Tuning a minibinder against the chaperone HybE

The target was HybE, a [NiFe]-hydrogenase assembly chaperone from Betaproteobacteria: MAELLRDDPTGRLESAFTRIWKTRMAGLPFLNERLRVEAVGFRAWEGQWLGALVTPWFVNLVLTPGEGEWVALGAGGERIVTLPAGGFRFVSGHDAQIGEYHACSLFSPAQGFEDHETARAVAAASLEALFDDGNDAKARAAEAPPPAPVSRRDFIRGRFSGPGHVDRG

The starting design was a 72-residue minibinder: QMTVFKEFRELIKYLAKRDKKLAKKAEKRLEALLRYARSNGLSPEEVEDKLWEALHRFIFYIMSGNFDIDEQ

Co-folded model of the target and the binder:
Amino acid sequence: MAELLRDDPTGRLESAFTRIWKTRMAGLPFLNERLRVEAVGFRAWEGQWLGALVTPWFVNLVLTPGEGEWVALGAGGERIVTLPAGGFRFVSGHDAQIGEYHACSLFSPAQGFEDHETARAVAAASLEALFDDGNDAKARAAEAPPPAPVSRRDFIRGRFSGPGHVDRG
Amino acid sequence: QMTVFKEFRELIKYLAKRDKKLAKKAEKRLEALLRYARSNGLSPEEVEDKLWEALHRFIFYIMSGNFDIDEQ
């Protein structure tokens, strides 16, 4: 059943995370009930599948196995994944229907989204932003030193927050 | 007052009703983080970032089903 883990994960992620929602996450105080589970923009990337996953409790980037090599991390494992926008910390998760997957939090909790369509649009835009290296950045990344890791919060603020900027409320 | 700190405490309260072992682990993690932050003079922003990282890890732990979910 290697194929269980290697094709487009969209349907499997949506099914598994809807089950997780109903069986494990329901009742948590920070759920945003205006959201539902949706996998957004999954594409093949470096022998893996990369996309965004919207749920009532987070908006995450997700990597799953594809046709290439997969870096198995095990429970609690982490890795820095280098994307054109910078280095991103991914944490290993597991589910029987998905297998091992790696996820990077973009918005956790997802309480700030007024509706699902807004969360989906932000997820799609965030995913595009990972590959928007400003015309030259992709060509330059091949010759430049590796980018420094990008914190989840800095990426989510997305736009050039100055030093000392703090979410006030 | 930090919103994420409030969310972390709410998570701990929720877990205490469902998985006392995990709730205690979360309390210890929060206490250790705050102690570390005081000892090292972390800025409010640095503390907030670390709290979000810890919260995300507990969310992942809950999703994995690695704890007893019901203690009703």

The binder's first helix lay against the target loop spanning A26 to F30. Its third helix reached from a hydrophobic patch around target I20, W57 and F58, across a sheet, to S108 and P109, with salt bridges to target E78 and R153. All structures and binding effects here were computed, and none was tested experimentally. Each design was made from the best one so far, called the parent.

1. E7R/E45D/W52F changed two glutamates and a tryptophan. E7 grazed target F30 and Q111, E45 grazed R157, and W52 rested on S108, P109 and R152. The design was predicted to bind as tightly as the parent, which was kept. R7 met target P109 and hydrogen-bonded to Q111, D45 touched R153, and F52 traded P109 for S105, so the changes may have balanced out.

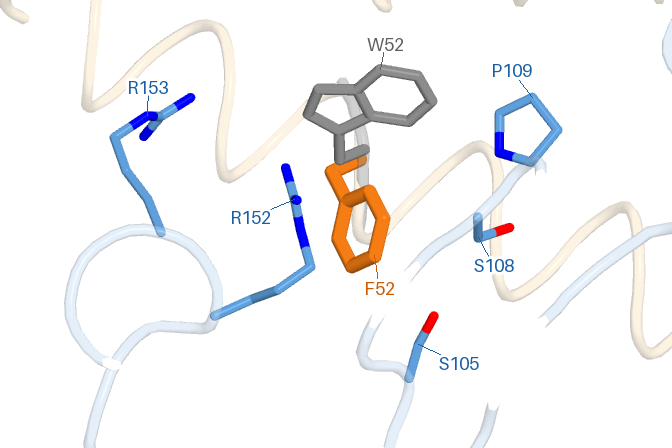
W52F near target S108, P109 and R152, with the old side chain gray, the new one orange and target residues blue. Each close-up shows one of several predicted models, with close polar atoms joined by dashes; the text counts only contacts that most of the models share.

2. E7Y/E45Q/I59V replaced the same glutamates and shortened I59, which lay against target F30 from the third helix. Modeled binding moved neither up nor down. Y7 settled on target P29 and F30, and V59 met M25, F30 and W57. Losses elsewhere, including binder R57's salt bridge, may have offset these additions.

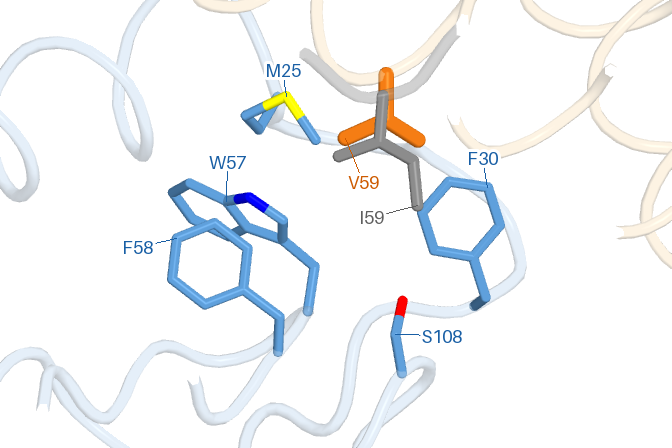
I59V beside target M25, F30 and W57.

3. L11M/Y14K/E45D mainly altered the first helix, where L11 skimmed target L28 and F30, and Y14 leaned on G27 and L28 while hydrogen-bonding to the A26 backbone. The binder was expected to bind equally well. M11 reached target F30 and K14 met P29, perhaps making up for the tyrosine's lost contacts. D45 had no lasting partner.

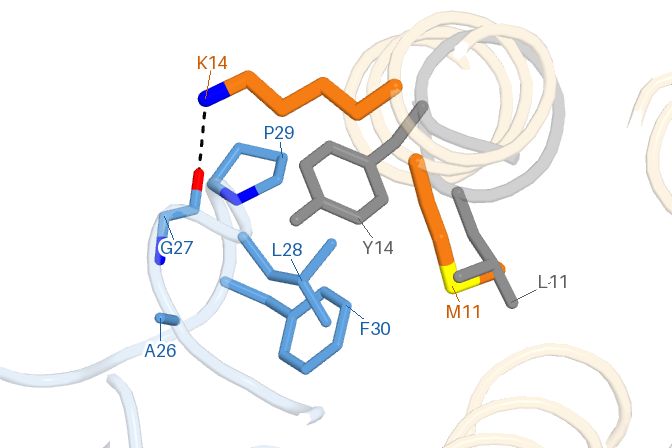
Y14K and L11M along the target loop from A26 to F30.

4. R57K/I59M changed the arginine paired with target E78 and the isoleucine on F30. The pair was predicted to be binding-neutral. K57 preserved the salt bridge, as its positive charge allowed, while the flexible M59 added target W57. Binder Y14 lost its hydrogen bond, a possible counterweight.

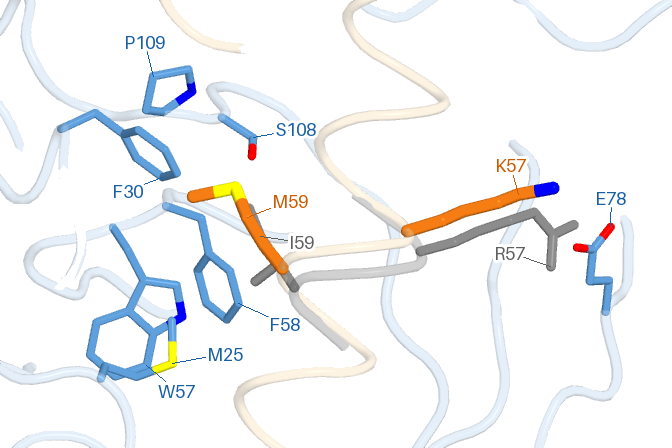
I59M and R57K with target F30, W57 and E78.

5. E7L/E10W/M63F replaced the loosely engaged E7, the E10 resting on target P29, and M63, which sat among target F17, I20, W57 and F58. The computed outcome was a wash. The binder shifted, bringing all three new side chains onto target F30. Hydrogen bonds formed near the binder's C-terminus, but its Y14 lost hold of the loop, suggesting an even exchange.

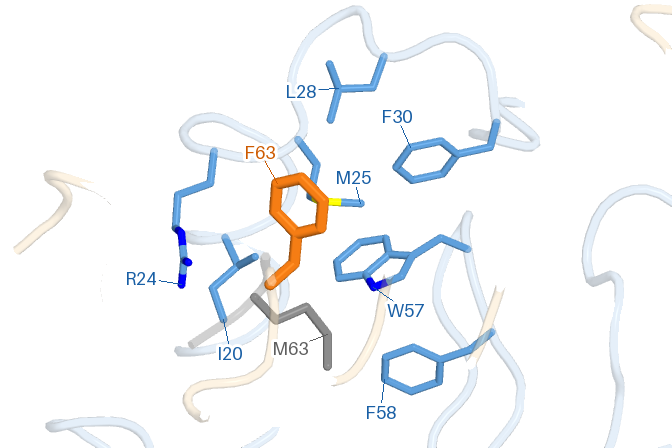
M63F amid target M25, L28, F30 and W57.

6. Y14H swapped only the tyrosine that engaged target A26, G27 and L28. This binder was predicted to hold on as tightly as the parent. H14 hydrogen-bonded to the target's G27 backbone and lay along G27 to P29, so a smaller polar ring could apparently do a similar job.

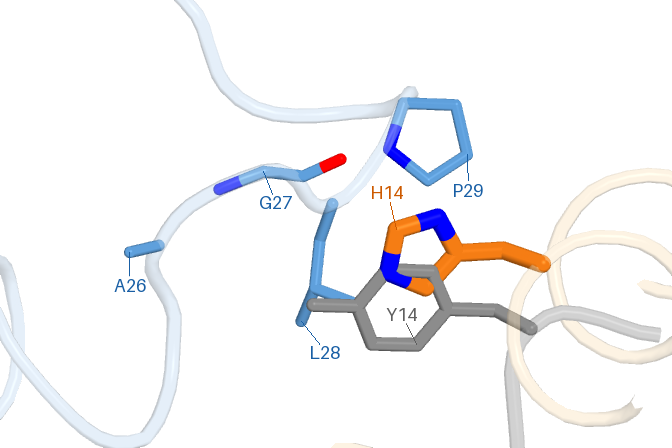
Y14H beside target A26, G27, L28 and P29.

7. L11D/H56T/M63I changed L11 near target L28 and F30, H56 on S105, and M63 in the hydrophobic patch. Modeled binding moved downward, and the design was dropped. The binder could not be placed reliably, so contacts offered no explanation. A charge near nonpolar residues or the loss of the histidine might have hurt, but no mutation could be singled out.

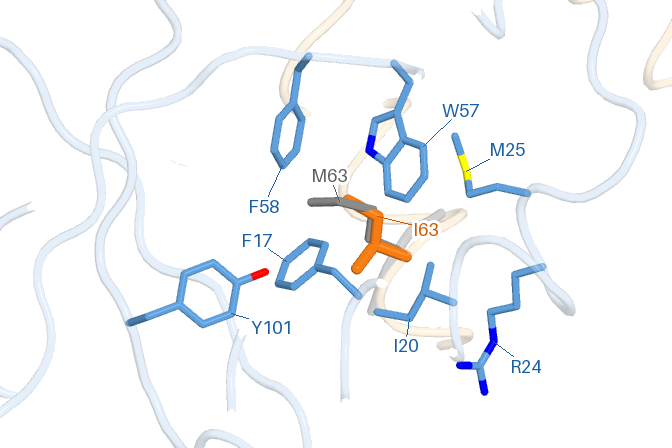
M63I with target F17, I20, W57 and F58.

8. E48Q/R57V/M63Q replaced the salt-bridge partners of target R153 and E78, along with the methionine in the hydrophobic patch. The design was expected to bind equally well. In a shifted pose, Q48 had no stable contact, V57 met target F160, and Q63 hydrogen-bonded to W57 and, through its backbone, R24. These interactions may have compensated for the missing bridges.

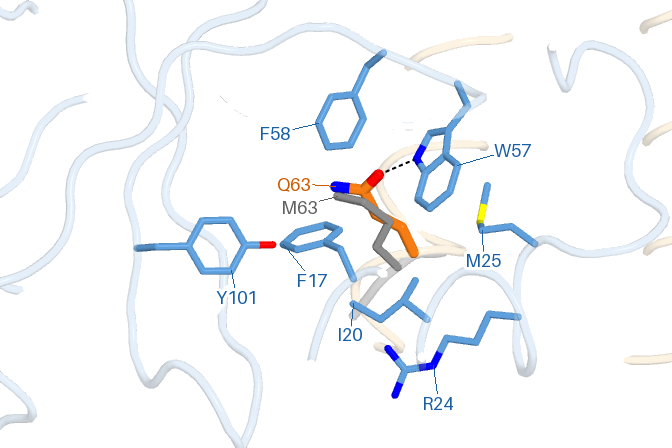
M63Q near target R24, W57 and F58.

9. E45Y/H56Y/M63W put larger rings in place of E45 near target R157, H56 on S105 and M63 in the patch. The predicted result was a wash. W63 lay among target F17, M25, W57, F58 and Y101, Y56 met I156, and Y45 found no steady partner. The binder shifted and lost its bridge to target E78, so the bulk seemed to rearrange the interface without improving it.

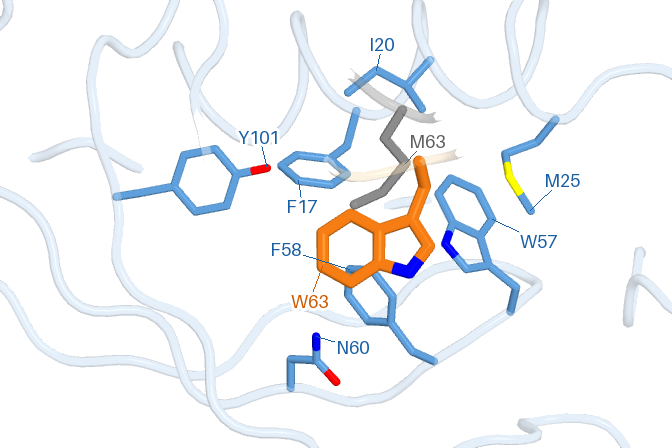
M63W among target F17, M25, W57, F58 and Y101.

10. E53D/R57Q shortened E53, which had no regular target contact, and neutralized the partner of target E78. Predicted binding stayed about as tight as the parent's. The pose shifted, with D53 brushing target R159 and Q57 left unpaired, suggesting that the bridge was dispensable in this parent.

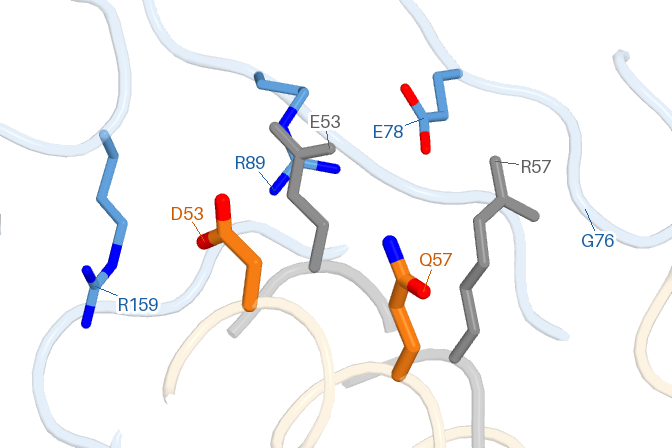
R57Q and E53D with target E78, R89 and R159.

11. E7L/E48R replaced the glutamate grazing target F30 and reversed the charge facing R153. Modeled binding neither rose nor fell, leaving the starting design as parent. L7 rested on target F30 and R48 made no lasting contact. Either the packing offset the lost salt bridge or neither mattered much.

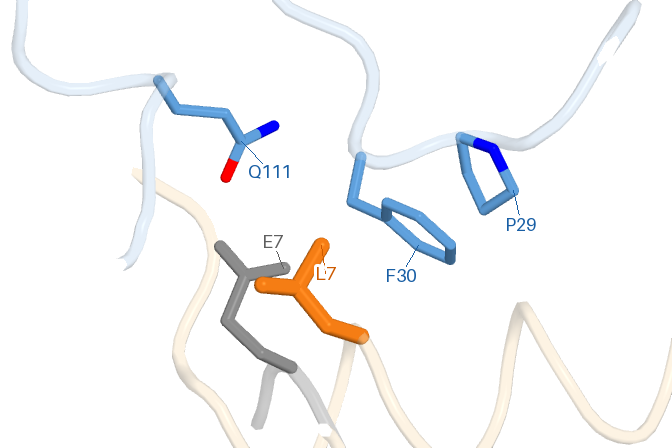
E7L near target P29, F30 and Q111.

12. E7Y/W52Y/I59M changed E7 near target F30 and Q111, W52 on S108, P109 and R152, and I59 on F30. The binder was predicted to bind better and became the parent. Y52 kept the tryptophan's partners, while Y7 and M59 both met target F30 and P109, also reaching Q111 and W57 respectively. Packing across both target loops plausibly helped. However, E7Y and I59M had each appeared in neutral designs and W52Y was never tried alone, so the credit belonged to the combination.

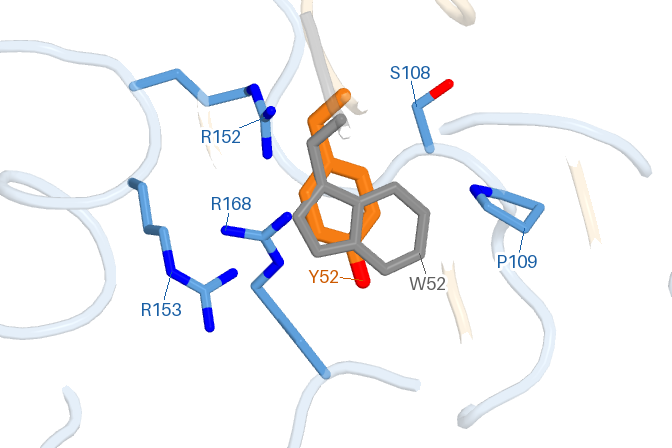
W52Y beside target S108, P109 and R152.

13. F60I replaced a third-helix ring that, in the new parent, rested on target V91. The mutation helped predicted binding and was carried forward. I60 made only glancing contact with the target sheet around V91, Y101 and A103. Elsewhere, binder H56 hydrogen-bonded to target N60, Y14 bonded to the target's R24 backbone, and E45 met target R153. The smaller side chain may have let its neighbors seat better.

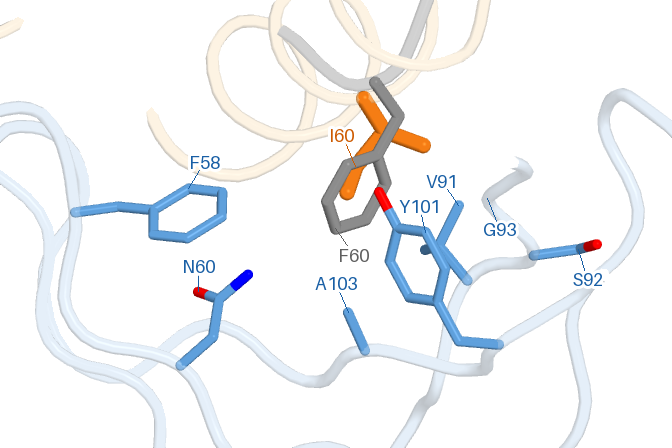
F60I with target N60, V91, Y101 and A103.

14. M63A trimmed the methionine lodged among target F17, I20, M25, W57 and F58. The computed outcome was a gain, and this design became the parent. A63 retained only target I20, but binder M59 gained packing against W57, and I60 against F58 and V91. Binder R57 also stopped crowding the like-charged target R89. Since the larger replacements here had brought no gain, albeit alongside other mutations, making room for the helix seemed a likely explanation.

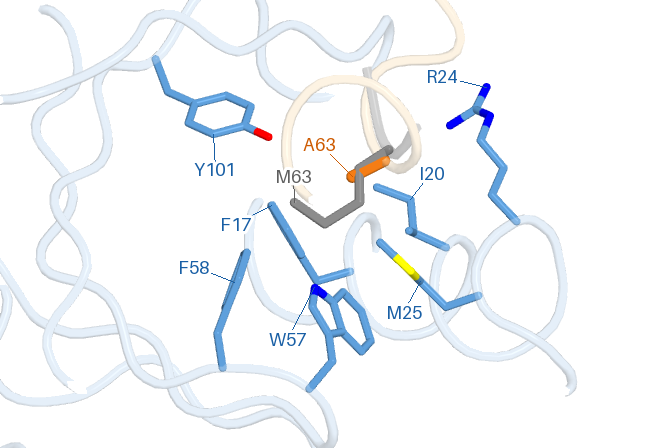
M63A amid target I20, M25, W57 and F58.

15. Y14F/I62T altered Y14, which lay along target A26 to P29 and hydrogen-bonded to the R24 and A26 backbones, and I62, which touched R24 and M25. The binder was predicted to bind more tightly, and both mutations were kept. F14 gave up the hydrogen bonds but extended its packing to target M25, which T62 also touched. Binder H56 switched its hydrogen bond from target N60 to the A103 backbone. Better seating on loop and sheet may have helped, though neither mutation was isolated.

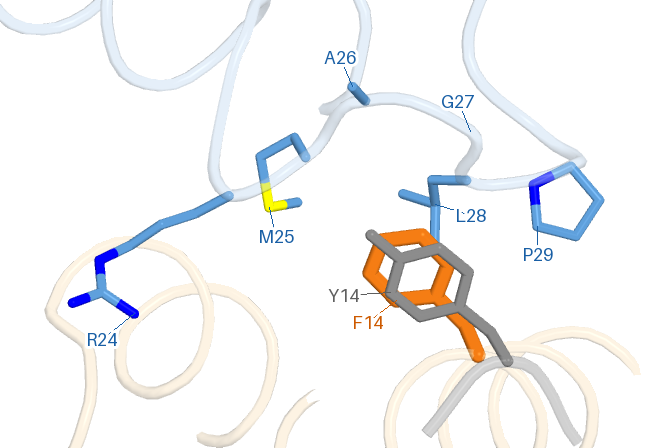
Y14F alongside target R24 through P29.

16. M2L changed a residue in the binder's N-terminal loop that had no stable target contact. Modeled binding moved neither way, and the parent stayed. L2 likewise found no partner, consistent with a position outside the interface, although binder M59 lost contact with target P109.

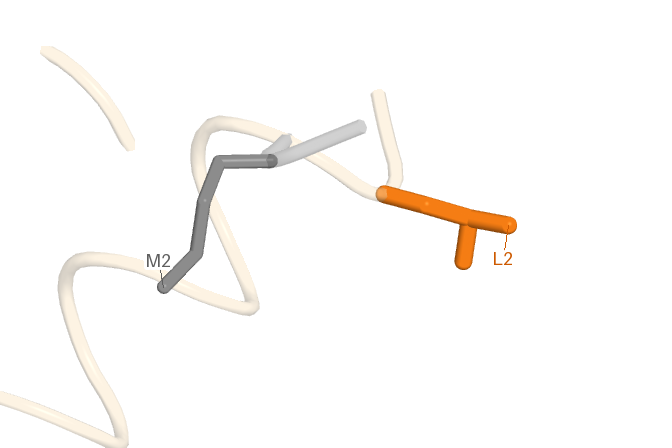
M2L with the old binder laid onto the new pose and no target residue close enough to draw.

Design 15 was the best overall, carrying E7Y/Y14F/W52Y/I59M/F60I/I62T/M63A, and was predicted to bind far better than the start: QMTVFKYFRELIKFLAKRDKKLAKKAEKRLEALLRYARSNGLSPEEVEDKLYEALHRFMIYTASGNFDIDEQ

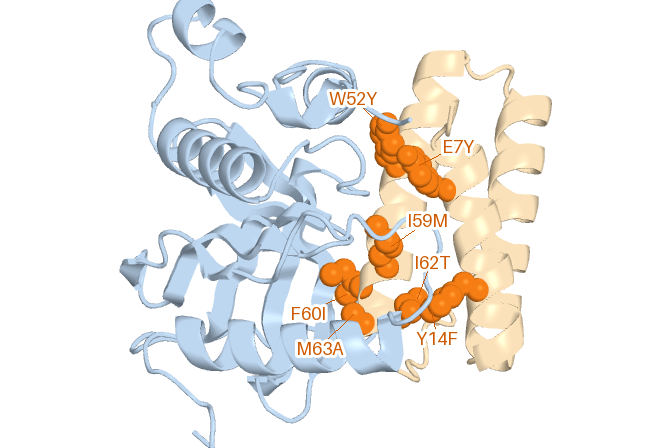
The final complex, with the target pale blue, the binder pale orange and side chains that differ from the start as orange spheres.

Against HybE, the predictions favored rings and flexible nonpolar side chains on the target's loops: binder Y7 and M59 spanning target F30 and P109, and binder F14 lying along target M25 to P29. On the sheet, binder H56 supplied both packing and hydrogen bonds to the target's A103 and S105 backbones. Binder E45, D49 and R57 met opposite charges at target R157, R153 and E78, though the last bridge had seemed dispensable earlier. Binder Y52 and T62 were favored only as parts of combinations.

The clearest single-mutation lesson was to keep the end of the third helix compact, with isoleucine at binder position 60 and alanine at 63. The predictions argued against combining L11D, H56T and M63I, and gave no reason to add bulk at 63, where a side chain that touched less of the target appeared to let the rest of the helix fit better.